# Designing a nanobody against a DUF98 protein

The target is a DUF98 domain-containing protein from Streptomycetaceae.

Target sequence: MPQVSVDAGVTRMLLCSDGSTTILLEALLDCPLAVLVASQQDVPVEELPERAVSALGLSPGDPVVERKSTLVAPDGAPASMNLVVFAAPPSGWSGSASDTAPLGKRLHEASTRQHREVLSYGVTEWPGDEAGDEPDDEAGRPCAYKESVIACDDGVRLYVLEKFHPDHVRLPADAGLLTATGRDAV

Starting nanobody, numbered sequentially along the chain: DVQLVESGGGLVQPGGSLRLSCAYSGSIRNVLHRDWYRQAPGKERELVAGIGINPGLLADSTNYADSVKGRFTISRDSAKNTVYLQMNSLKPEDTAVYYCNANLARGWRFRDYWGQGTQVTVSS

This is the structural model for those sequences.
Amino acid sequence: MPQVSVDAGVTRMLLCSDGSTTILLEALLDCPLAVLVASQQDVPVEELPERAVSALGLSPGDPVVERKSTLVAPDGAPASMNLVVFAAPPSGWSGSASDTAPLGKRLHEASTRQHREVLSYGVTEWPGDEAGDEPDDEAGRPCAYKESVIACDDGVRLYVLEKFHPDHVRLPADAGLLTATGRDAV
Amino acid sequence: DVQLVESGGGLVQPGGSLRLSCAYSGSIRNVLHRDWYRQAPGKERELVAGIGINPGLLADSTNYADSVKGRFTISRDSAKNTVYLQMNSLKPEDTAVYYCNANLARGWRFRDYWGQGTQVTVSS
């Protein structure tokens, strides 16, 4: 049975899902995933992407946290790289940079109801290891992404941008043709 | 670098329709999505509709503000590098300056590019 035809379907299911991305990735990879926080810092609203500002209803001067992280397998292999933006952590999640449990798992453990709204998905570039200044062979590879807002029942909203490692979340072969031409059209 | 040019704004009666166009130039490799925002006098700018770059994965990813769902449709013409906002059943509360936006993402570094805006006025 060829796995190639299933790979595209799996990627589309992941991108369209309004459920827990961590649970879907753990099922795909058949292993638990943990969070490695690369950075977490207060940032000026002006440094955020406009989608995050709009989705969270932010105004200049509002305090906001930007959190960059990687979901990793037990062998250290990256499954996804993630950007989370929030003004305050939701109930059931400390927002601590030292917490290695994925956000969705913490919210489920606390029985916090959440609704994910998928804002967009598509193809972008894998960020690579931004913690180092050395060249990263994987930086710039085409990868799938999903952009979401998670609305929690306590009124807290999180902006989430997830980039999926292309070795695990495969792109269709023709996805590269657009990036080679630099236009929407073939 | 991405440059954006809007067109199609104007004066229309309530219940009428307009189609906005945003043509852009530059590489789309690093553009995550192309959005329409609007800003009414005395109000903050708000996202109206957005469309993602999705070569060969799925139908284009789109989203809409709740206030425009079912009335506005975002679409694109790949051959012209143009994004459209079809606005139907227009209401006085849709009156605003409409801006197109492209978000460039390189790694985790983001750059928003904006057009100069086009006025839409819905008035009897």

However believable, all structures and binding effects here are computed, not measured.

## Around the target's Glu50 and Arg51

The first mutant changes aspartate 35 to glutamate in CDR1, where the aspartate forms a salt bridge with the target's Arg51. Computed binding goes down sharply. No reliable bound structure emerges. The charge is unchanged, so this site probably depends on side-chain length.

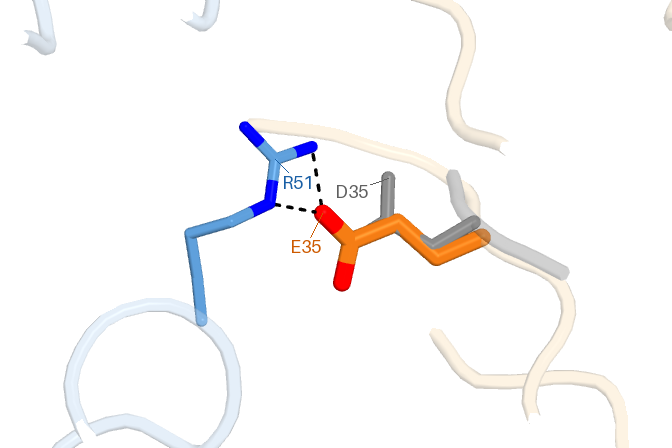
Aspartate 35 to glutamate beside Arg51, with the old side chain gray, the new one orange and target residues blue. The close-ups each come from a single predicted structure, whose polar contacts are dashed; the text goes by what most predictions agree on, which may be fewer bonds.

Next comes isoleucine 53 to leucine in CDR2. The isoleucine only grazes the target's Tyr121 to Val123, Tyr145, Leu178 and Asp184. Computed binding holds steady. Leucine still brushes the first strand and Tyr145, and such light contact probably makes branching unimportant.

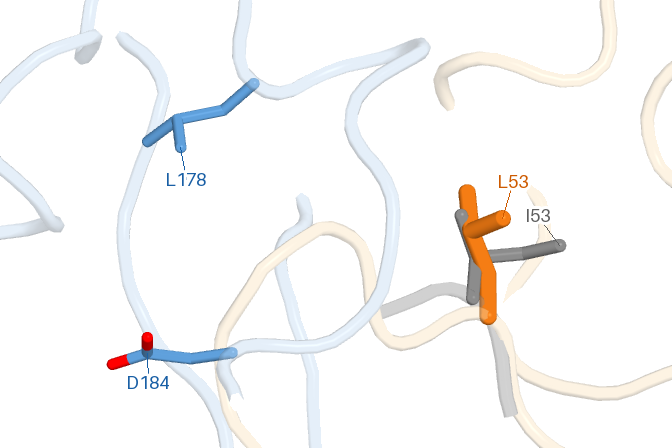
Isoleucine 53 to leucine, with the target's Leu178 and Asp184.

In CDR3, aspartate 112 goes to glutamate. The aspartate rests against the target's Glu50 and hydrogen-bonds to its backbone, despite their like charges. Computed binding goes down. Glutamate keeps these contacts and adds the target's Pro49, but a longer acid may aggravate the repulsion.

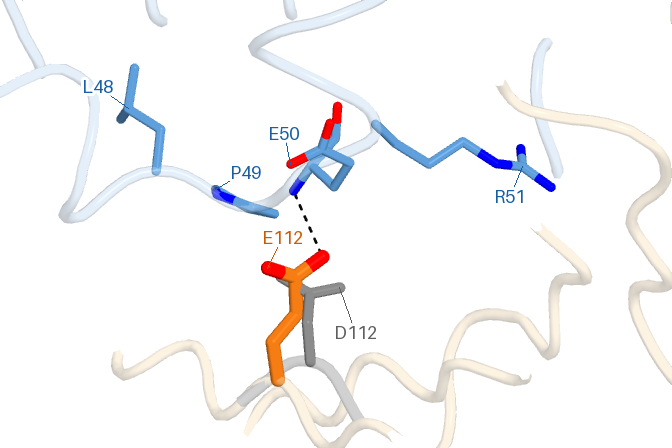
Aspartate 112 to glutamate, with the target's Leu48 to Arg51.

One mutant combines aspartate 35 to tryptophan with glycine 107 to valine. The aspartate pairs with the target's Arg51, while the CDR3 glycine's backbone hydrogen-bonds to the target's Lys163. Computed binding goes far down, leaving no trustworthy complex. Losing the aspartate could suffice, though valine may also strain the loop.

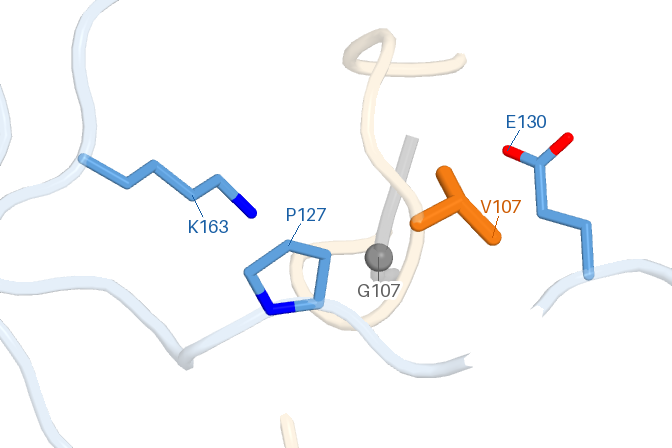
Glycine 107 to valine, with the target's Pro127, Glu130 and Lys163.

Isoleucine 53 to valine revisits the residue that skims the target's Tyr121 to Val123. Computed binding stays about level. Valine touches the same strand just as lightly, suggesting that similar aliphatic residues are interchangeable here.

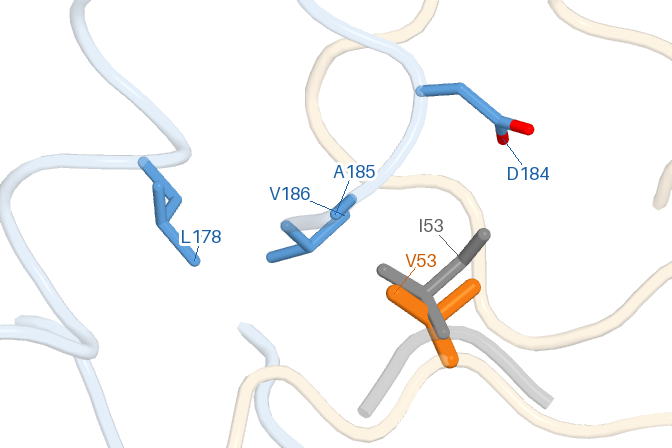
Isoleucine 53 to valine, with the target's Leu178 and Asp184 to Val186.

Now arginine 29 goes to glycine and aspartate 112 to arginine. The CDR1 arginine forms a salt bridge with the target's Glu125, and the aspartate lies against the target's Glu50. Computed binding goes down steeply, and the binder finds no dependable placement. A positive charge near Glu50 looks attractive, but its effect cannot be separated from the loss of the Glu125 bridge.

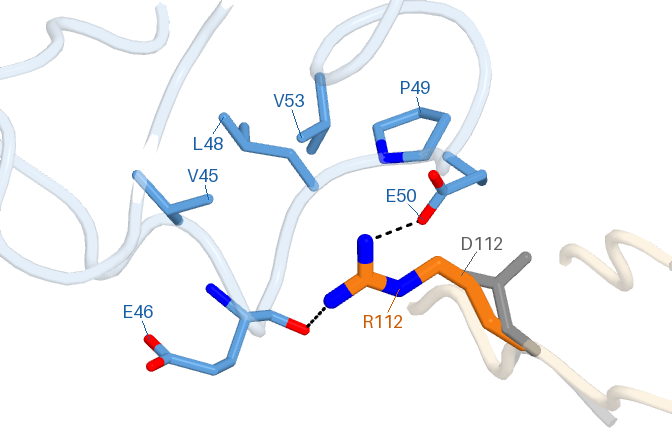
Aspartate 112 to arginine, with the target's Glu46, Pro49, Glu50 and neighbours.

Another mutant pairs asparagine 103 to aspartate with aspartate 112 to serine, both in CDR3. Asn103 hardly reaches the target's Pro49, whereas Asp112 presses on its Glu50. Computed binding goes up, and this mutant becomes the parent. Asp103 sits against Pro49 and Glu50 and hydrogen-bonds to the backbone of the target's Glu50 and Arg51, while Ser112 only brushes Glu50. The acid has plausibly moved from a repulsive spot to one where backbone amides can satisfy it, although neither edit is tested alone.

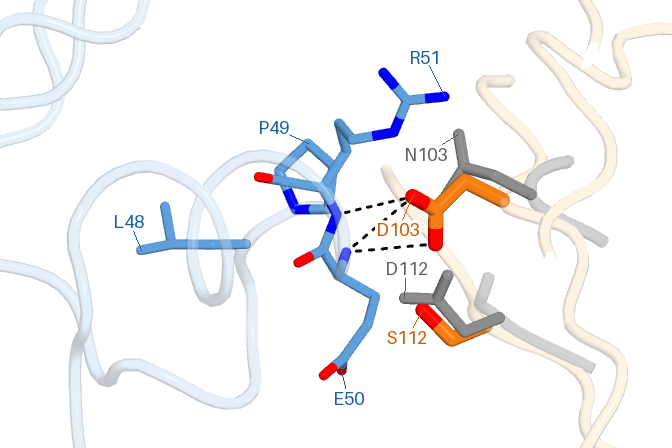
Asparagine 103 to aspartate and aspartate 112 to serine, with the target's Leu48 to Arg51.

## The hydrophobic patch and the charged contacts

Glycine 56 to asparagine comes with phenylalanine 110 to methionine. The CDR2 glycine skims the target's Pro172 and Asp174, and the CDR3 phenylalanine lies on the target's Pro49, Leu83 and Leu161. Computed binding goes down. Methionine covers the same patch and Asn56 hydrogen-bonds to the backbone of the target's Asp174 and Leu177, but the binder shifts and its Ser61 loses a hydrogen bond to the target's Tyr121. Either the missing ring or the displacement could be responsible.

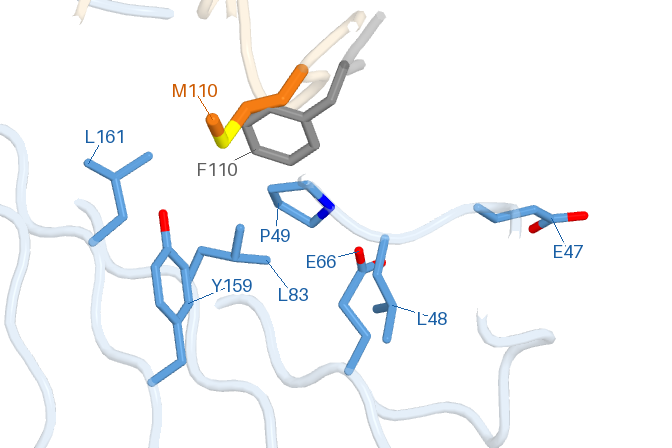
Phenylalanine 110 to methionine, with the target's Pro49, Leu83, Leu161 and neighbours.

Consider serine 27 to arginine with aspartate 103 to serine. Ser27 in CDR1 grazes the target's Gly182, and Asp103 holds the backbone of its Glu50 and Arg51. Here computed binding goes down. Arg27 finds no lasting partner, and Ser103 scarcely meets Glu50. The lost backbone hydrogen bonds are the likelier cause, though the edits are confounded.

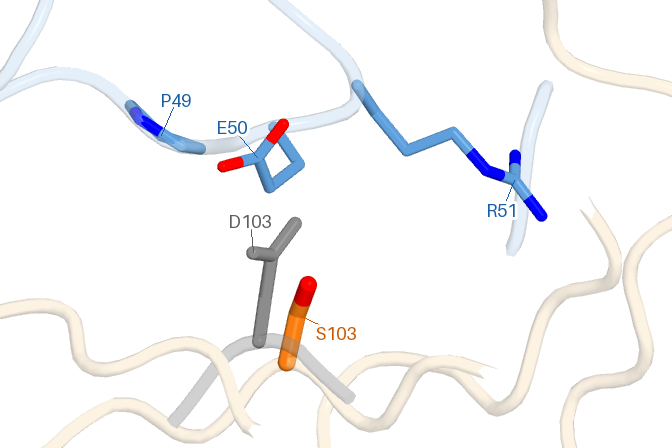
Aspartate 103 to serine, with the target's Pro49 to Arg51.

In CDR1, arginine 29 goes to lysine and leucine 32 to tyrosine. The arginine pairs with the target's Glu125, and the leucine's backbone hydrogen-bonds to the target's Tyr145. The pair sends computed binding down. Tyr32 keeps that bond and adds packing against Tyr145, but Lys29 leaves Glu125 and ends up near the target's Arg183. Trading attraction for repulsion may explain the drop, though tyrosine could contribute.

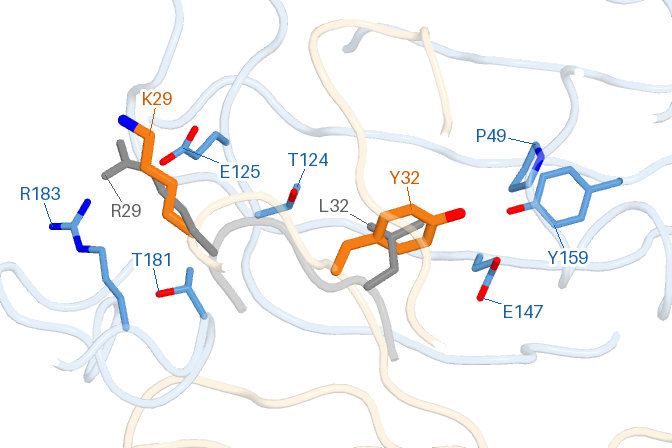
Arginine 29 to lysine and leucine 32 to tyrosine, with the target's Glu125, Glu147, Arg183 and neighbours.

The same loop takes histidine 33 to glycine and arginine 34 to aspartate. The histidine leans on the target's Arg51 and hydrogen-bonds to its Glu147, while the arginine pairs with the target's Asp184. Computed binding goes down heavily, with no credible docked structure. One edit removes a side chain and the other puts acid against acid, so either might be enough.

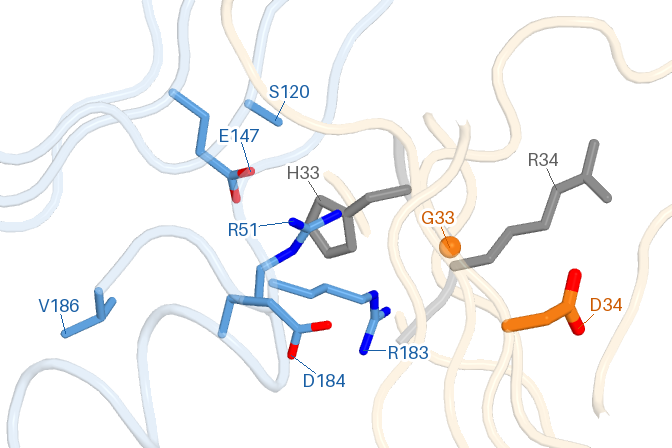
Histidine 33 to glycine and arginine 34 to aspartate, with the target's Arg51, Glu147, Asp184 and neighbours.

Aspartate 103 to glutamine alters the residue bonded to the backbone of the target's Glu50 and Arg51. Computed binding is essentially unchanged, and the parent keeps its aspartate. Glutamine retains the Glu50 hydrogen bond and packing on the target's Pro49. Reaching this backbone therefore seems more important than carrying a charge.

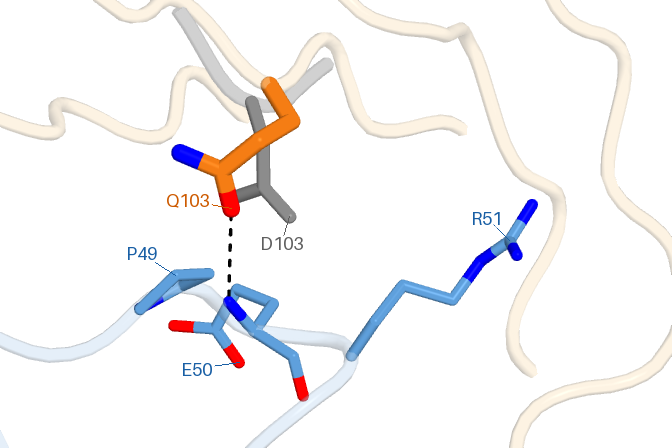
Aspartate 103 to glutamine, with the target's Pro49 to Arg51.

Aspartate 35 to glutamate returns alongside tryptophan 108 to asparagine. The aspartate pairs with the target's Arg51, and the CDR3 tryptophan nestles among the target's Lys68, Met81 to Leu83, Pro127, Glu130, Leu161 and Lys163. Computed binding goes a long way down, and no convincing complex forms. Glu35 alone already does this, so the cost of losing the ring remains unknown.

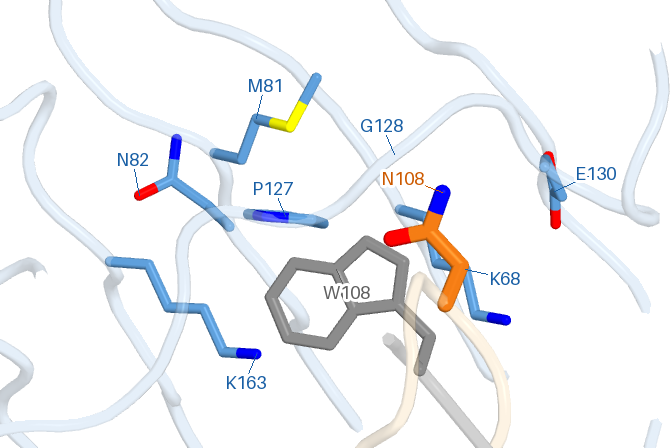
Tryptophan 108 to asparagine, with the target's Lys68, Met81, Pro127, Lys163 and neighbours.

## The rim and the target's strands

Isoleucine 28 to asparagine changes a CDR1 residue resting on the target's Arg183 and Asp184. Computed binding goes up, making this the new parent. Asn28 has no persistent target contact. Elsewhere, the binder's Asn63 gains a hydrogen bond to the target's Glu117, and its Asn54 replaces Ile53 in backbone pairing with the target's Val123. Releasing a greasy side chain from a charged surface may let the binder settle better.

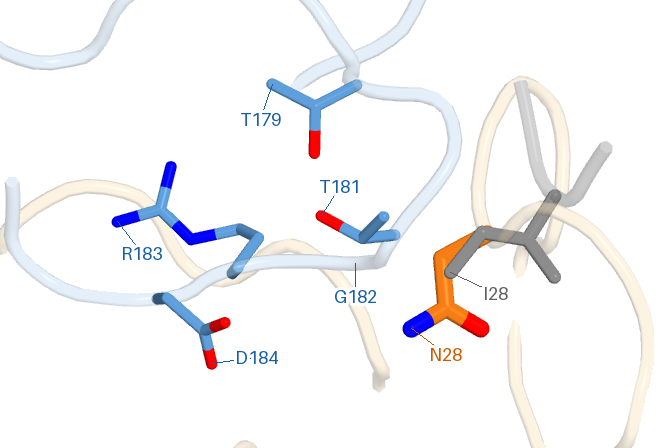
Isoleucine 28 to asparagine, with the target's Thr179 and Thr181 to Asp184.

Phenylalanine 110 to tryptophan enlarges the ring lying on the target's Pro49, Leu83 and Leu161. With it, computed binding goes down. Tryptophan touches the same residues, and elsewhere contacts are gained while the binder's Asn63 loses its bond to the target's Glu117. The contacts give no clear explanation, though the patch may simply fit phenylalanine better.

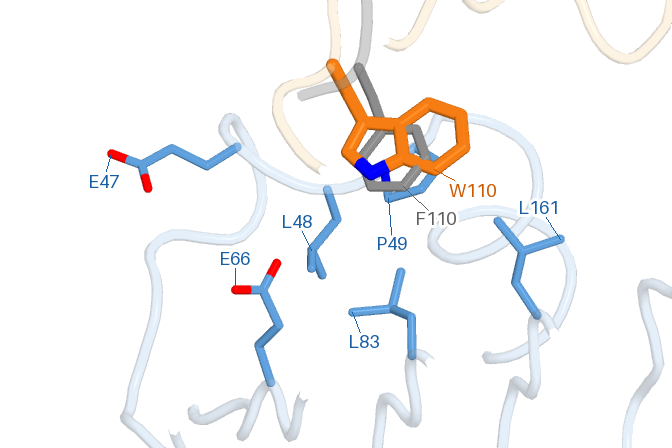
Phenylalanine 110 to tryptophan, with the target's Pro49, Leu83, Leu161 and neighbours.

Glycine 52 to isoleucine adds a side chain at a CDR2 position with no stable target contact. Computed binding goes down by a wide margin. Ile52 meets the target's Ser120, the binder's Ser61 loses its contact there, and its Asn54 no longer pairs with the target's Val123. The added bulk probably wedges CDR2 away from the strand.

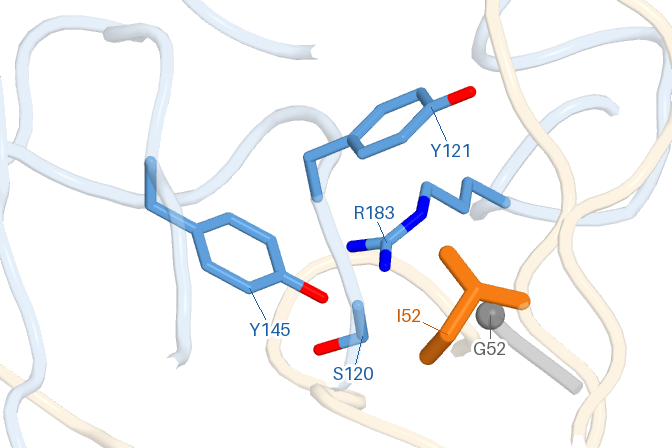
Glycine 52 to isoleucine, with the target's Ser120, Tyr121, Tyr145 and Arg183.

Proline 55 to asparagine accompanies alanine 105 to glutamate. The CDR2 proline now only skims the target's Tyr121 and Gly122, and the CDR3 alanine has no regular partner. Computed binding goes up, and both edits are kept. Asn55 lies against the target's Val123 and Leu178, while Glu105 rests on its Leu161 and forms a salt bridge with its Lys163. The binder shifts, losing the Asn54 backbone pairing but gaining hydrogen bonds to the target's Leu119 and Arg51. The new charge pair is a plausible contributor, but the credit cannot be divided.

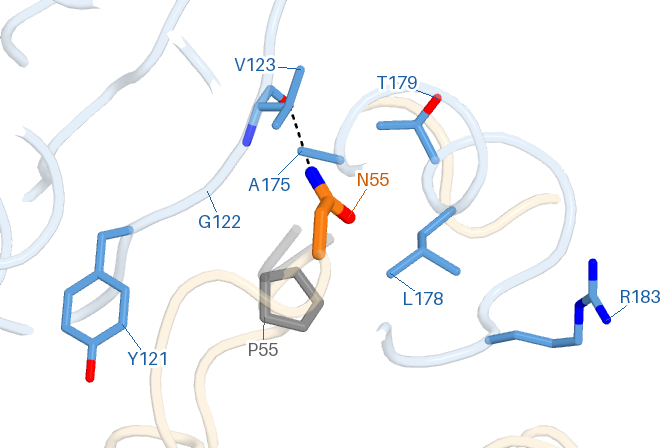
Proline 55 to asparagine, with the target's Tyr121 to Val123, Leu178 and neighbours.

## What this target wants

The best design carries Asn28, Asn55, Asp103, Glu105 and Ser112, and its computed binding is far above that of the starting nanobody.

Final sequence: DVQLVESGGGLVQPGGSLRLSCAYSGSNRNVLHRDWYRQAPGKERELVAGIGINNGLLADSTNYADSVKGRFTISRDSAKNTVYLQMNSLKPEDTAVYYCNADLERGWRFRSYWGQGTQVTVSS

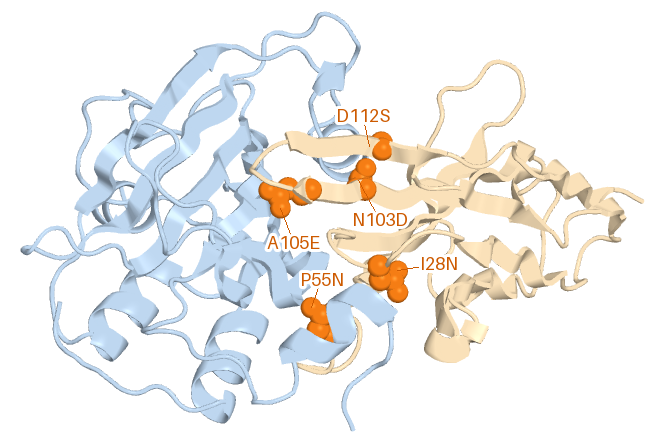
The final complex, with the target pale blue, the binder pale orange and side chains that differ from the start as orange spheres.

The predictions favor a short acid at binder position 35 facing the target's Arg51, with His33 alongside and Arg29 paired with the target's Glu125. Near the target's Glu50, they favor aspartate or glutamine at 103 to reach the backbone, together with a small neutral residue at 112.

On the target's patch around Leu83 and Leu161, the preferred model keeps the binder's Phe110 and Trp108, with Glu105 reaching the target's Lys163. Along the target's Leu119 to Val123 strand, it places the binder's Asn54, Asn55, Leu57, Leu58 and Ser61. Binder position 53 tolerates similar aliphatic residues, and 28 does better with asparagine than isoleucine.

The predictions argue against a longer acid at binder positions 35 or 112, bulk at 52 and a larger ring at 110. Added contacts alone are a poor guide, since several mutants gain some while their computed binding goes down.